User: The target is a hemerythrin domain-containing protein from Chitinophagaceae.

Target sequence: MEQNAVLQPFLNHLASDRQICTQLLGNIMAGKSSKTTKQAVVNFWINNLQKHMEAEEKTLIPFLVQHHFGLQYTNLLHREHNTIRVLAERLPAAQEGDYIYEAFVKLVHEHLLFEDKVIFTRIEETIPARELAQL

Starting nanobody, numbered sequentially: EVQLVESGGGLVQPGGSLTLSCAASGSISRYDEMAWYRQAPGKKRELVAGIFSDGSTNYMDSVKGRFTISRDNAKNSVYLQMNSLRAEDTAVYYCAALRLVGRVVSSYWGQGTLVTVSS

Here is the predicted structure of the unmutated complex.
């Protein structure tokens, strides 16, 4: 509990974004591809996910590199953030029913699962609370 | 899938030294990281030291300067030199091989070797 205090803002954003993303994916896969769904995906990017990714890139990822977390993990985070941004740039112009909304939500869903099950689990297992306090 | 067998554990007095060995059944160069973990009774398993495919290493703070991880790719072996041992180093030590493919981590673990540091 005390070890996670410094991580809590990141974990809160992750949990919230996963919940939103799962709901969006469920709606798209159920065939509810409407103007409302399109707007919800755009709002999710603008108001939630972009800020989540920027916080990780500004503070968390550099910290992990400094602490020898493993470049295979931090490089994958960077690559997926770049791919997410490329898809996100296409969201405003995409037509209702365009595959881009499904592709974006599926990618983000898998990325957030990777963060939860792999990245933060590994942080808790390999980085002492004393070092985490420097984040 | 690799099989890992640890050896070199035992009983040692405080201040003493031990070398742990981890023999792999196949090429260790295929993995992104070879690592030693330890678990004391009633505690969570914790990373002790890791060595990555690029040769870089990491150590938990309490062992830094006392422990050294190394590998020999030709012998498919990983070592942990433990010096200046303390009672708190008492634990079962596990060798692990980790590989990240896409977003999936595959991990392979040995059975462990017991290190007891006691007077």
């Amino acid at each position: 509990m005390e070890q996670n205090a410094v991580l809590q803002p990141f974990l809160n954003h992750l949990a919230s974004d996963r919940q939103i993303c799962t709901q969006l994916l469920g709606n798209i896969m159920a065939g509810k591809s409407s103007k409302t769904t399109k707007q919800a995906v755009v709002n999710f990017w603008i108001n939630n996910l972009q800020k989540h990714m920027e916080a990780e890139e500004k503070t968390l990822i550099p910290f992990l590199v400094q602490h020898h977390f493993g470049l295979q993990y931090t490089n994958l985070l960077h690559r997926e953030h770049n791919t997410i941004r490329v898809l996100a740039e296409r969201l405003p112009a995409a037509q209702e029913g365009d595959y881009i909304y499904e592709a974006f939500v599926k990618l983000v869903h898998e990325h957030l699962l990777f963060e939860d099950k792999v990245i933060f689990t590994r942080i808790e297992e390999t980085i002492p609370a004393r070092e985490l306090a420097q984040l | 899938e690799v099989q890992l067998v640890e050896s070199g554990g035992g009983l040692v007095q405080p201040g003493g030294s031990l070398t742990l060995s981890c023999a792999a059944s196949g090429s260790i160069s295929r993995y992104d990281e070879m690592a030693w973990y330890r678990q004391a009774p009633g505690k969570k398993r914790e990373l002790v030291a890791g060595i990555f495919s690029d040769g870089s290493t990491n150590y938990m703070d309490s062992v830094k300067g006392r422990f050294t991880i190394s590998r020999d790719n030709a012998k498919n072996s990983v070592y942990l030199q433990m010096n200046s041992l303390r009672a708190e180093d008492t634990a079962v030590y596990y060798c692990a091989a980790l590989r990240l493919v896409g977003r999936v981590v595959s991990s392979y673990w040995g059975q462990g070797t017991l290190v007891t540091v006691s007077s």

Reply: All structures and binding effects here are computed, not measured.

User: In which direction do D32P and V105L together push binding?

Reply: Upward, by prediction, and this variant becomes the reference. In the binder's CDR1, Pro32 rests against target Gln72, as aspartate does. In CDR3, Leu105 keeps valine's partners, target Tyr73 and Val118. Nearby, binder Glu33 gains a hydrogen bond to target Tyr73, while binder Leu100 adds a backbone hydrogen bond to target Gln72 and packing against Phe114. Framework Asp61 stops packing against target Glu131. A stiffer proline and a larger leucine may settle the loops, though their contributions cannot be separated.

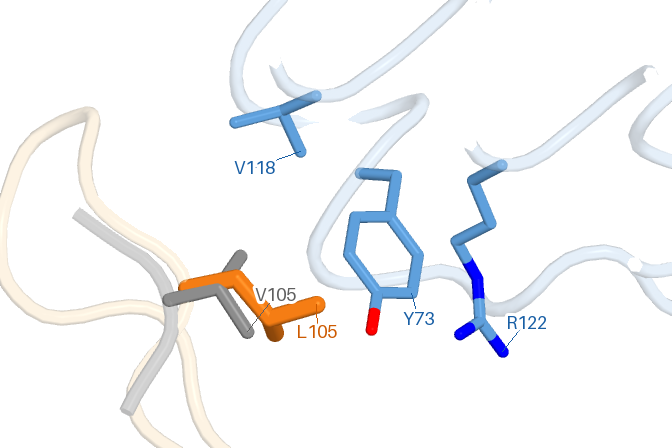
V105L, with the old side chain gray, the new one orange, and target Tyr73, Val118 and Arg122 blue. Each close-up shows one of several predicted models, with close polar atoms joined by dashes; only those that persist from model to model count as bonds in the text.

User: Can T57Q with L100N be regarded as beneficial for engaging the target?

Reply: No, the pair is predicted to be highly detrimental. In the reference, binder Thr57 in CDR2 only grazes target His68, whereas Leu100 nestles against target Gln72, Tyr73 and Phe114. The variant cannot be placed reliably. A polar amide probably suits those aromatic rings poorly, although the CDR2 change may contribute.

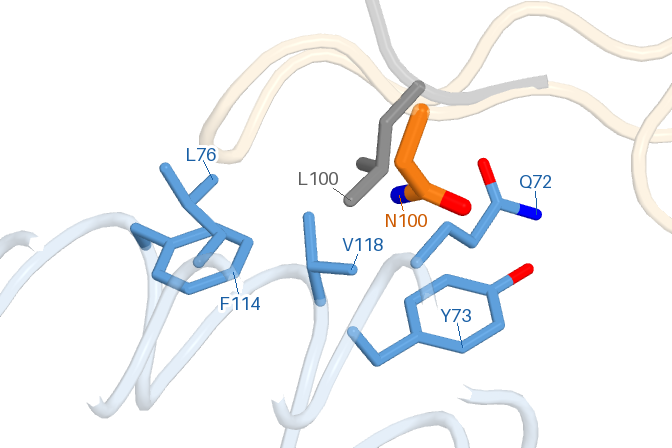
L100N overlaid on the reference pose, with target Gln72, Tyr73 and Phe114.

User: Starting again from the reference, does the variant with L98V and L100I lose affinity for the target?

Reply: Yes, predicted affinity is lost. In CDR3, Leu98 brushes target Gln72, Tyr73 and Arg122, and valine brushes just Gln72 and Tyr73. Binder Ile100 keeps leucine's contacts and adds target Leu76, while binder Asp61 picks up target Pro128. The contacts do not readily explain the decline. Both new side chains branch close to the backbone, which might strain the loop.

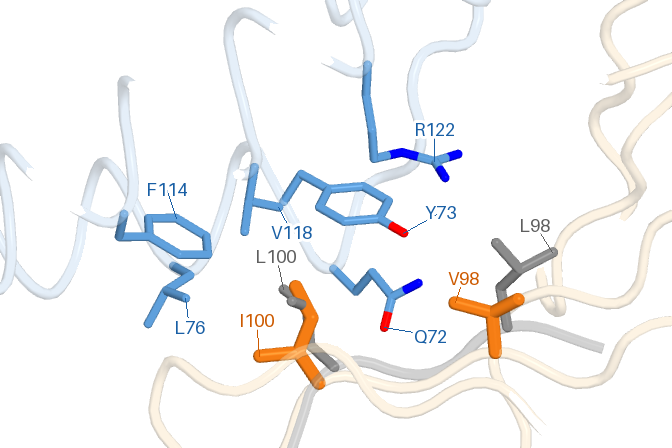
L98V and L100I beside target Gln72, Tyr73, Leu76, Phe114 and Arg122.

User: Which way do F52H and L98E move binding?

Reply: Downward, in the prediction. Binder Glu98 gains a salt bridge to target Arg122 and a backbone hydrogen bond to Gln72. In CDR2, however, Phe52 lies against target Phe69 and Gly70, and histidine merely skims Leu71. The hydrogen bonds from binder Glu33 to target Tyr73 and binder Asn58 to target His68 also disappear. These losses plausibly outweigh the new charge pair.

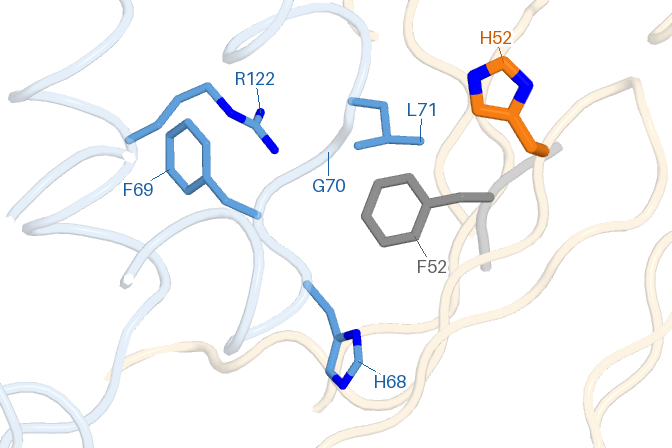
F52H near target Phe69, Gly70 and Leu71.

User: Is D54N beneficial for engagement?

Reply: No, it is modelled as detrimental. Aspartate and asparagine at this CDR2 position both make only glancing contact with target Leu71, so the contacts offer no explanation. The negative charge might help through loop shape or longer-range attraction.

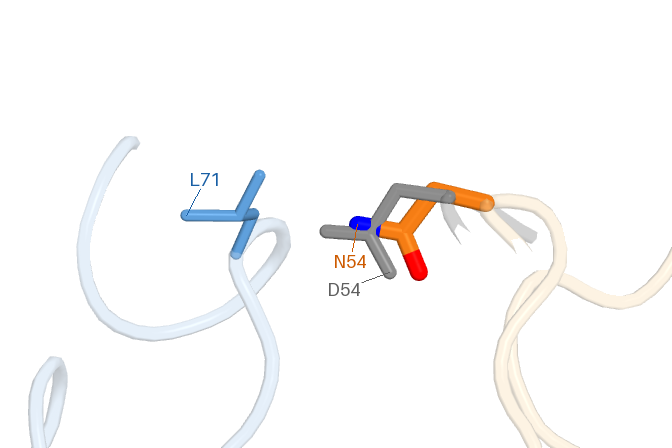
D54N next to target Leu71.

User: Does the variant carrying N58D and R103N lose affinity?

Reply: Yes, a large loss is predicted, and no dependable binding pose emerges. In the reference, Asn58 in CDR2 hydrogen-bonds to the backbone of target His68. Arg103 in CDR3 lies along target Glu80, Glu110 and Phe114, forming a salt bridge with Glu80. Both changes make the binder more negative near acidic target residues, so either could be responsible.

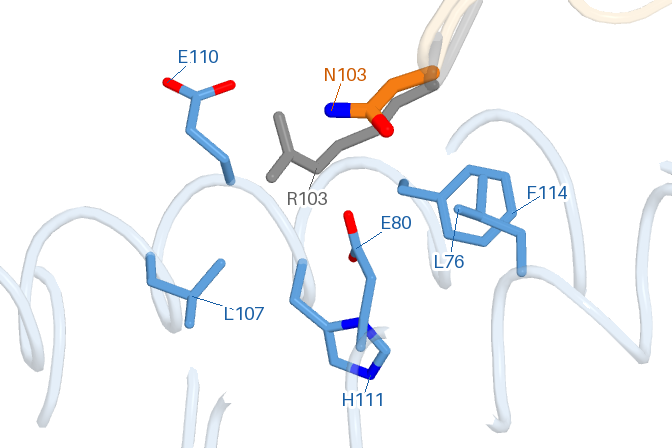
R103N overlaid on the reference pose, with target Glu80, Glu110 and Phe114.

User: In which direction do L100N and L105I push binding?

Reply: Steeply downward, as computed. Binder Asn100 still touches target Gln72 but lacks the backbone hydrogen bond and leucine's packing against Tyr73 and Phe114. Binder Ile105 hardly reaches target Tyr73 and Val118, where leucine sits snugly. Although binder Asp61 gains contact with target Pro128, CDR3 appears to lose much of its hydrophobic grip on the target's helices.

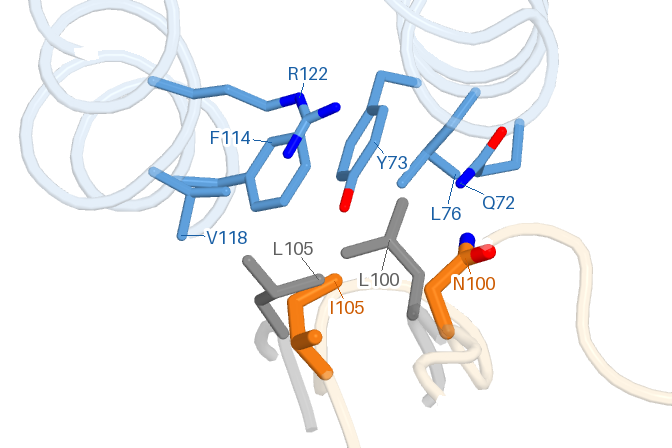
L100N and L105I with target Gln72, Tyr73, Phe114 and Val118.

User: Can N58G be considered beneficial?

Reply: No, it is expected to be severely detrimental. Glycine removes the binder side chain at the position that hydrogen-bonds to the backbone of target His68, and the variant has no trustworthy pose. As a lone change, it shows that the predictions are sensitive to this position, perhaps through the missing bond, added flexibility or both.

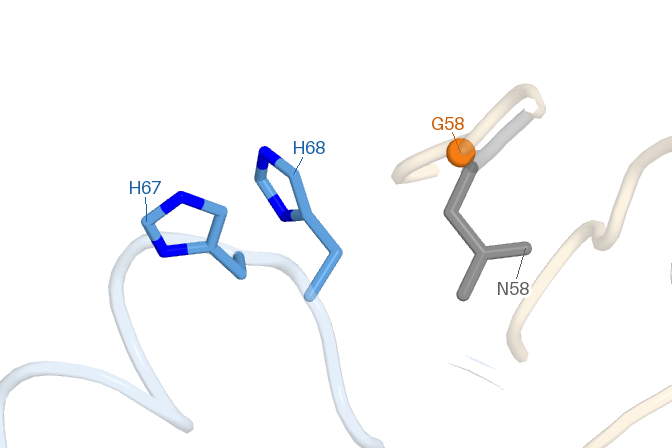
N58G beside target His67 and His68.

User: Is affinity lost with R99K and L100G?

Reply: Yes, modelled affinity falls sharply, and the binder's placement becomes uncertain. Arg99 in CDR3 only brushes target Gln72, and lysine preserves its charge. Glycine, by contrast, strips away the leucine side chain that fits against target Gln72, Tyr73 and Phe114. That is the likelier cause, though this variant does not isolate it.

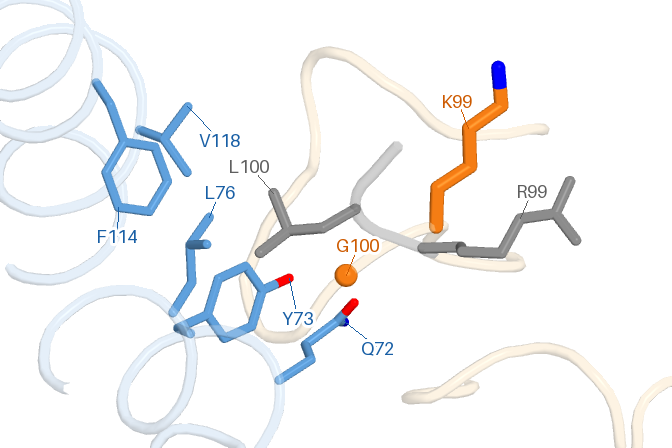
R99K and L100G overlaid on the reference pose, with target Gln72, Tyr73 and Phe114.

User: Where do R99I and L105V send binding?

Reply: Downward, according to the prediction. Binder position 99 stays in marginal contact with target Gln72. The shorter Val105 only skims target Tyr73 and Val118, and binder Glu33 loses its hydrogen bond to Tyr73, although binder Leu100 gains target Leu76. This fits a preference for leucine's reach at 105, but removing the arginine may matter too.

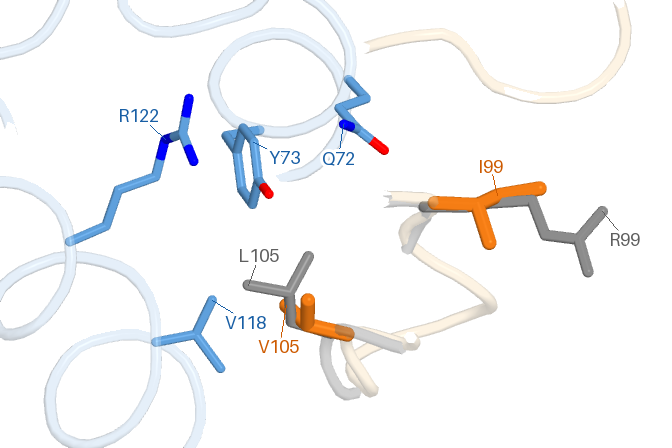
R99I and L105V near target Gln72, Tyr73 and Val118.

User: Do F52W and L105F benefit engagement of the target?

Reply: No, they are predicted to be strongly detrimental, and the variant settles into no convincing pose. In the reference, binder Phe52 sits against the target loop at Phe69 and Gly70, while binder Leu105 meets target Tyr73 and Val118 on the helices. Both replacements stay hydrophobic but add bulk, so one or both sites may lack room for a larger side chain.

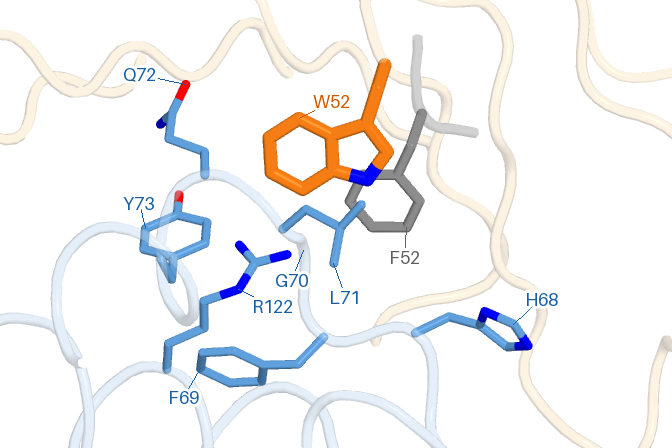
F52W beside target His68, Phe69, Gly70 and Leu71.

User: Does the variant with P32D and V101T lose affinity?

Reply: Yes, its computed affinity drops. Binder position 32 meets target Gln72 either way, and neither residue at CDR3 position 101 has a lasting target contact. Yet the hydrogen bonds from binder Glu33 to target Tyr73 and from the binder's Leu100 backbone to target Gln72 vanish. Both first appear in the variant that introduces Pro32, suggesting that proline helps organize them, though an effect of Thr101 remains possible.

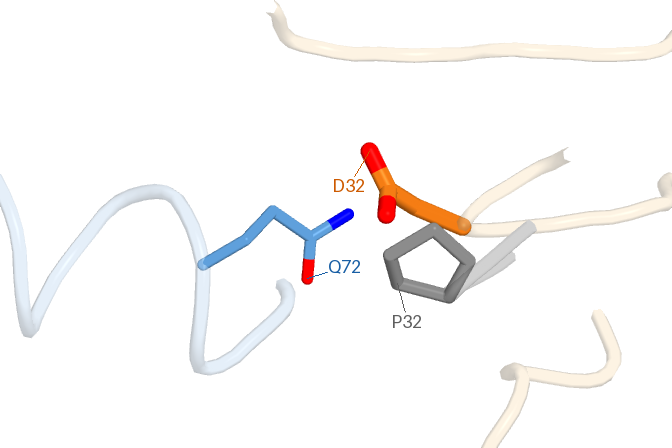
P32D next to target Gln72.

User: In which direction does N58R push binding?

Reply: Steeply upward, by prediction, and this variant becomes the reference. Where asparagine offers a hydrogen bond to the backbone of target His68, binder Arg58 bonds to the backbones of target His67 and Thr126, rests against His68 and Ile127, and forms a salt bridge with Glu131. Its length and positive charge appear to let it span two stretches of the target that lie far apart in sequence. Packing also extends elsewhere: binder Asp61 reaches target Pro128, binder Leu100 reaches target Leu76, and binder Leu105 reaches target Arg122.

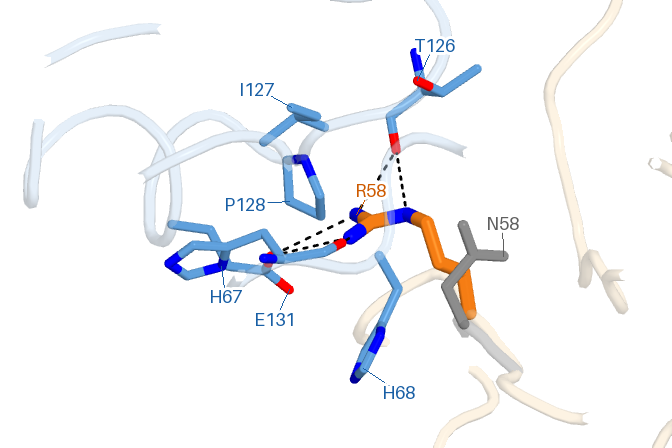
N58R with target His67, His68, Thr126, Ile127 and Glu131.

User: Can S56P with R103L be regarded as beneficial?

Reply: No, the pair is modelled as very detrimental, and no reliable pose is found. In the reference, Ser56 in CDR2 lies against target His68, and proline could distort the loop that also carries Arg58. Leucine at binder position 103 cannot reproduce arginine's salt bridge to target Glu80. Either change might account for the loss.

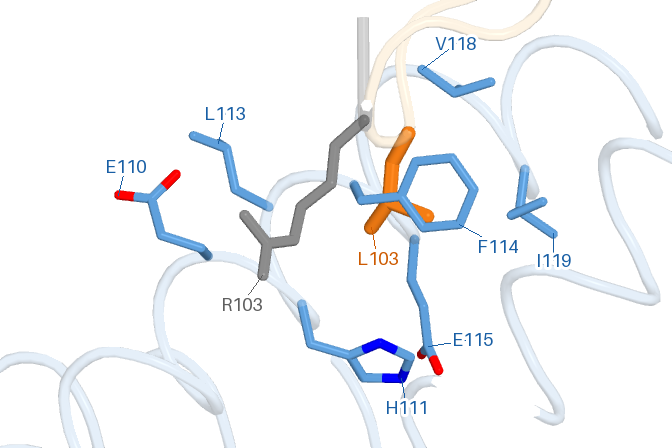
R103L overlaid on the reference pose, with target Glu110, His111 and Phe114.

User: Does the R103I variant lose affinity for the target?

Reply: Yes, predicted affinity falls heavily, and the binder can no longer be positioned with confidence. Here the effect belongs to binder position 103 alone. Isoleucine might suit target Phe114, but it is shorter than arginine and has no charge to complement target Glu80 and Glu110. The variants with asparagine and leucine here also fare badly, consistent with a need for a long, positive side chain.

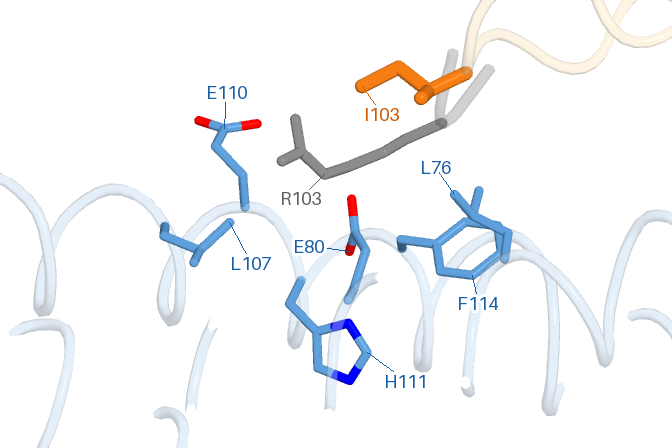
R103I overlaid on the reference pose, with target Glu80, Glu110 and Phe114.

User: Which design comes out best overall?

Reply: The one carrying D32P, N58R and V105L. It is predicted to bind far better than the starting nanobody, and its interface is modelled with confidence.

Final sequence: EVQLVESGGGLVQPGGSLTLSCAASGSISRYPEMAWYRQAPGKKRELVAGIFSDGSTRYMDSVKGRFTISRDNAKNSVYLQMNSLRAEDTAVYYCAALRLVGRVLSSYWGQGTLVTVSS

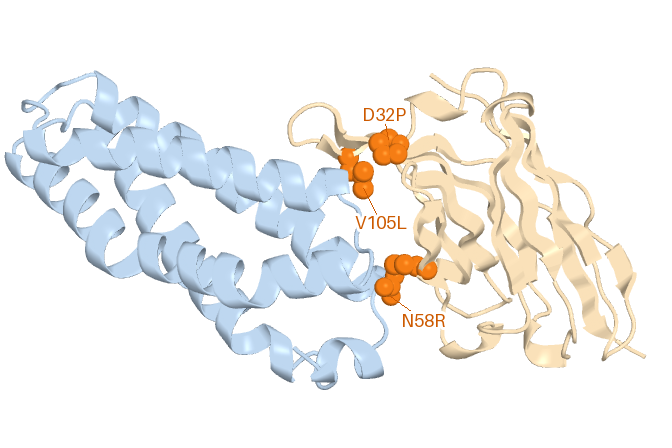
The whole final complex, with the target pale blue, the binder pale orange, and the side chains changed by D32P, N58R and V105L as orange spheres.

User: What does this target want from a binder?

Reply: The predictions favor hydrophobic packing in CDR3 together with two arginines that meet acidic target residues. The arginines have the clearest support, since each position is also changed on its own: binder Arg58 links target His67 and His68 to the stretch from Thr126 to Glu131, and binder Arg103 pairs with target Glu80.

Paired changes point to leucines at binder positions 100 and 105, which between them cover target Tyr73, Leu76, Phe114 and Val118. They also suggest phenylalanine at 52, against target Phe69 and Gly70, and proline at 32, next to the binder's Glu33, which engages target Tyr73 and Arg122. Aspartate is preferred to asparagine at binder position 54, for reasons the contacts leave open.

The predictions argue against glycine at binder position 58 and against losing the positive charge at 103. With less certainty about the individual changes, they also disfavor polar or tiny residues at 100, side chains that branch near the backbone at 100 or 105, and extra bulk at 52 and 105 together.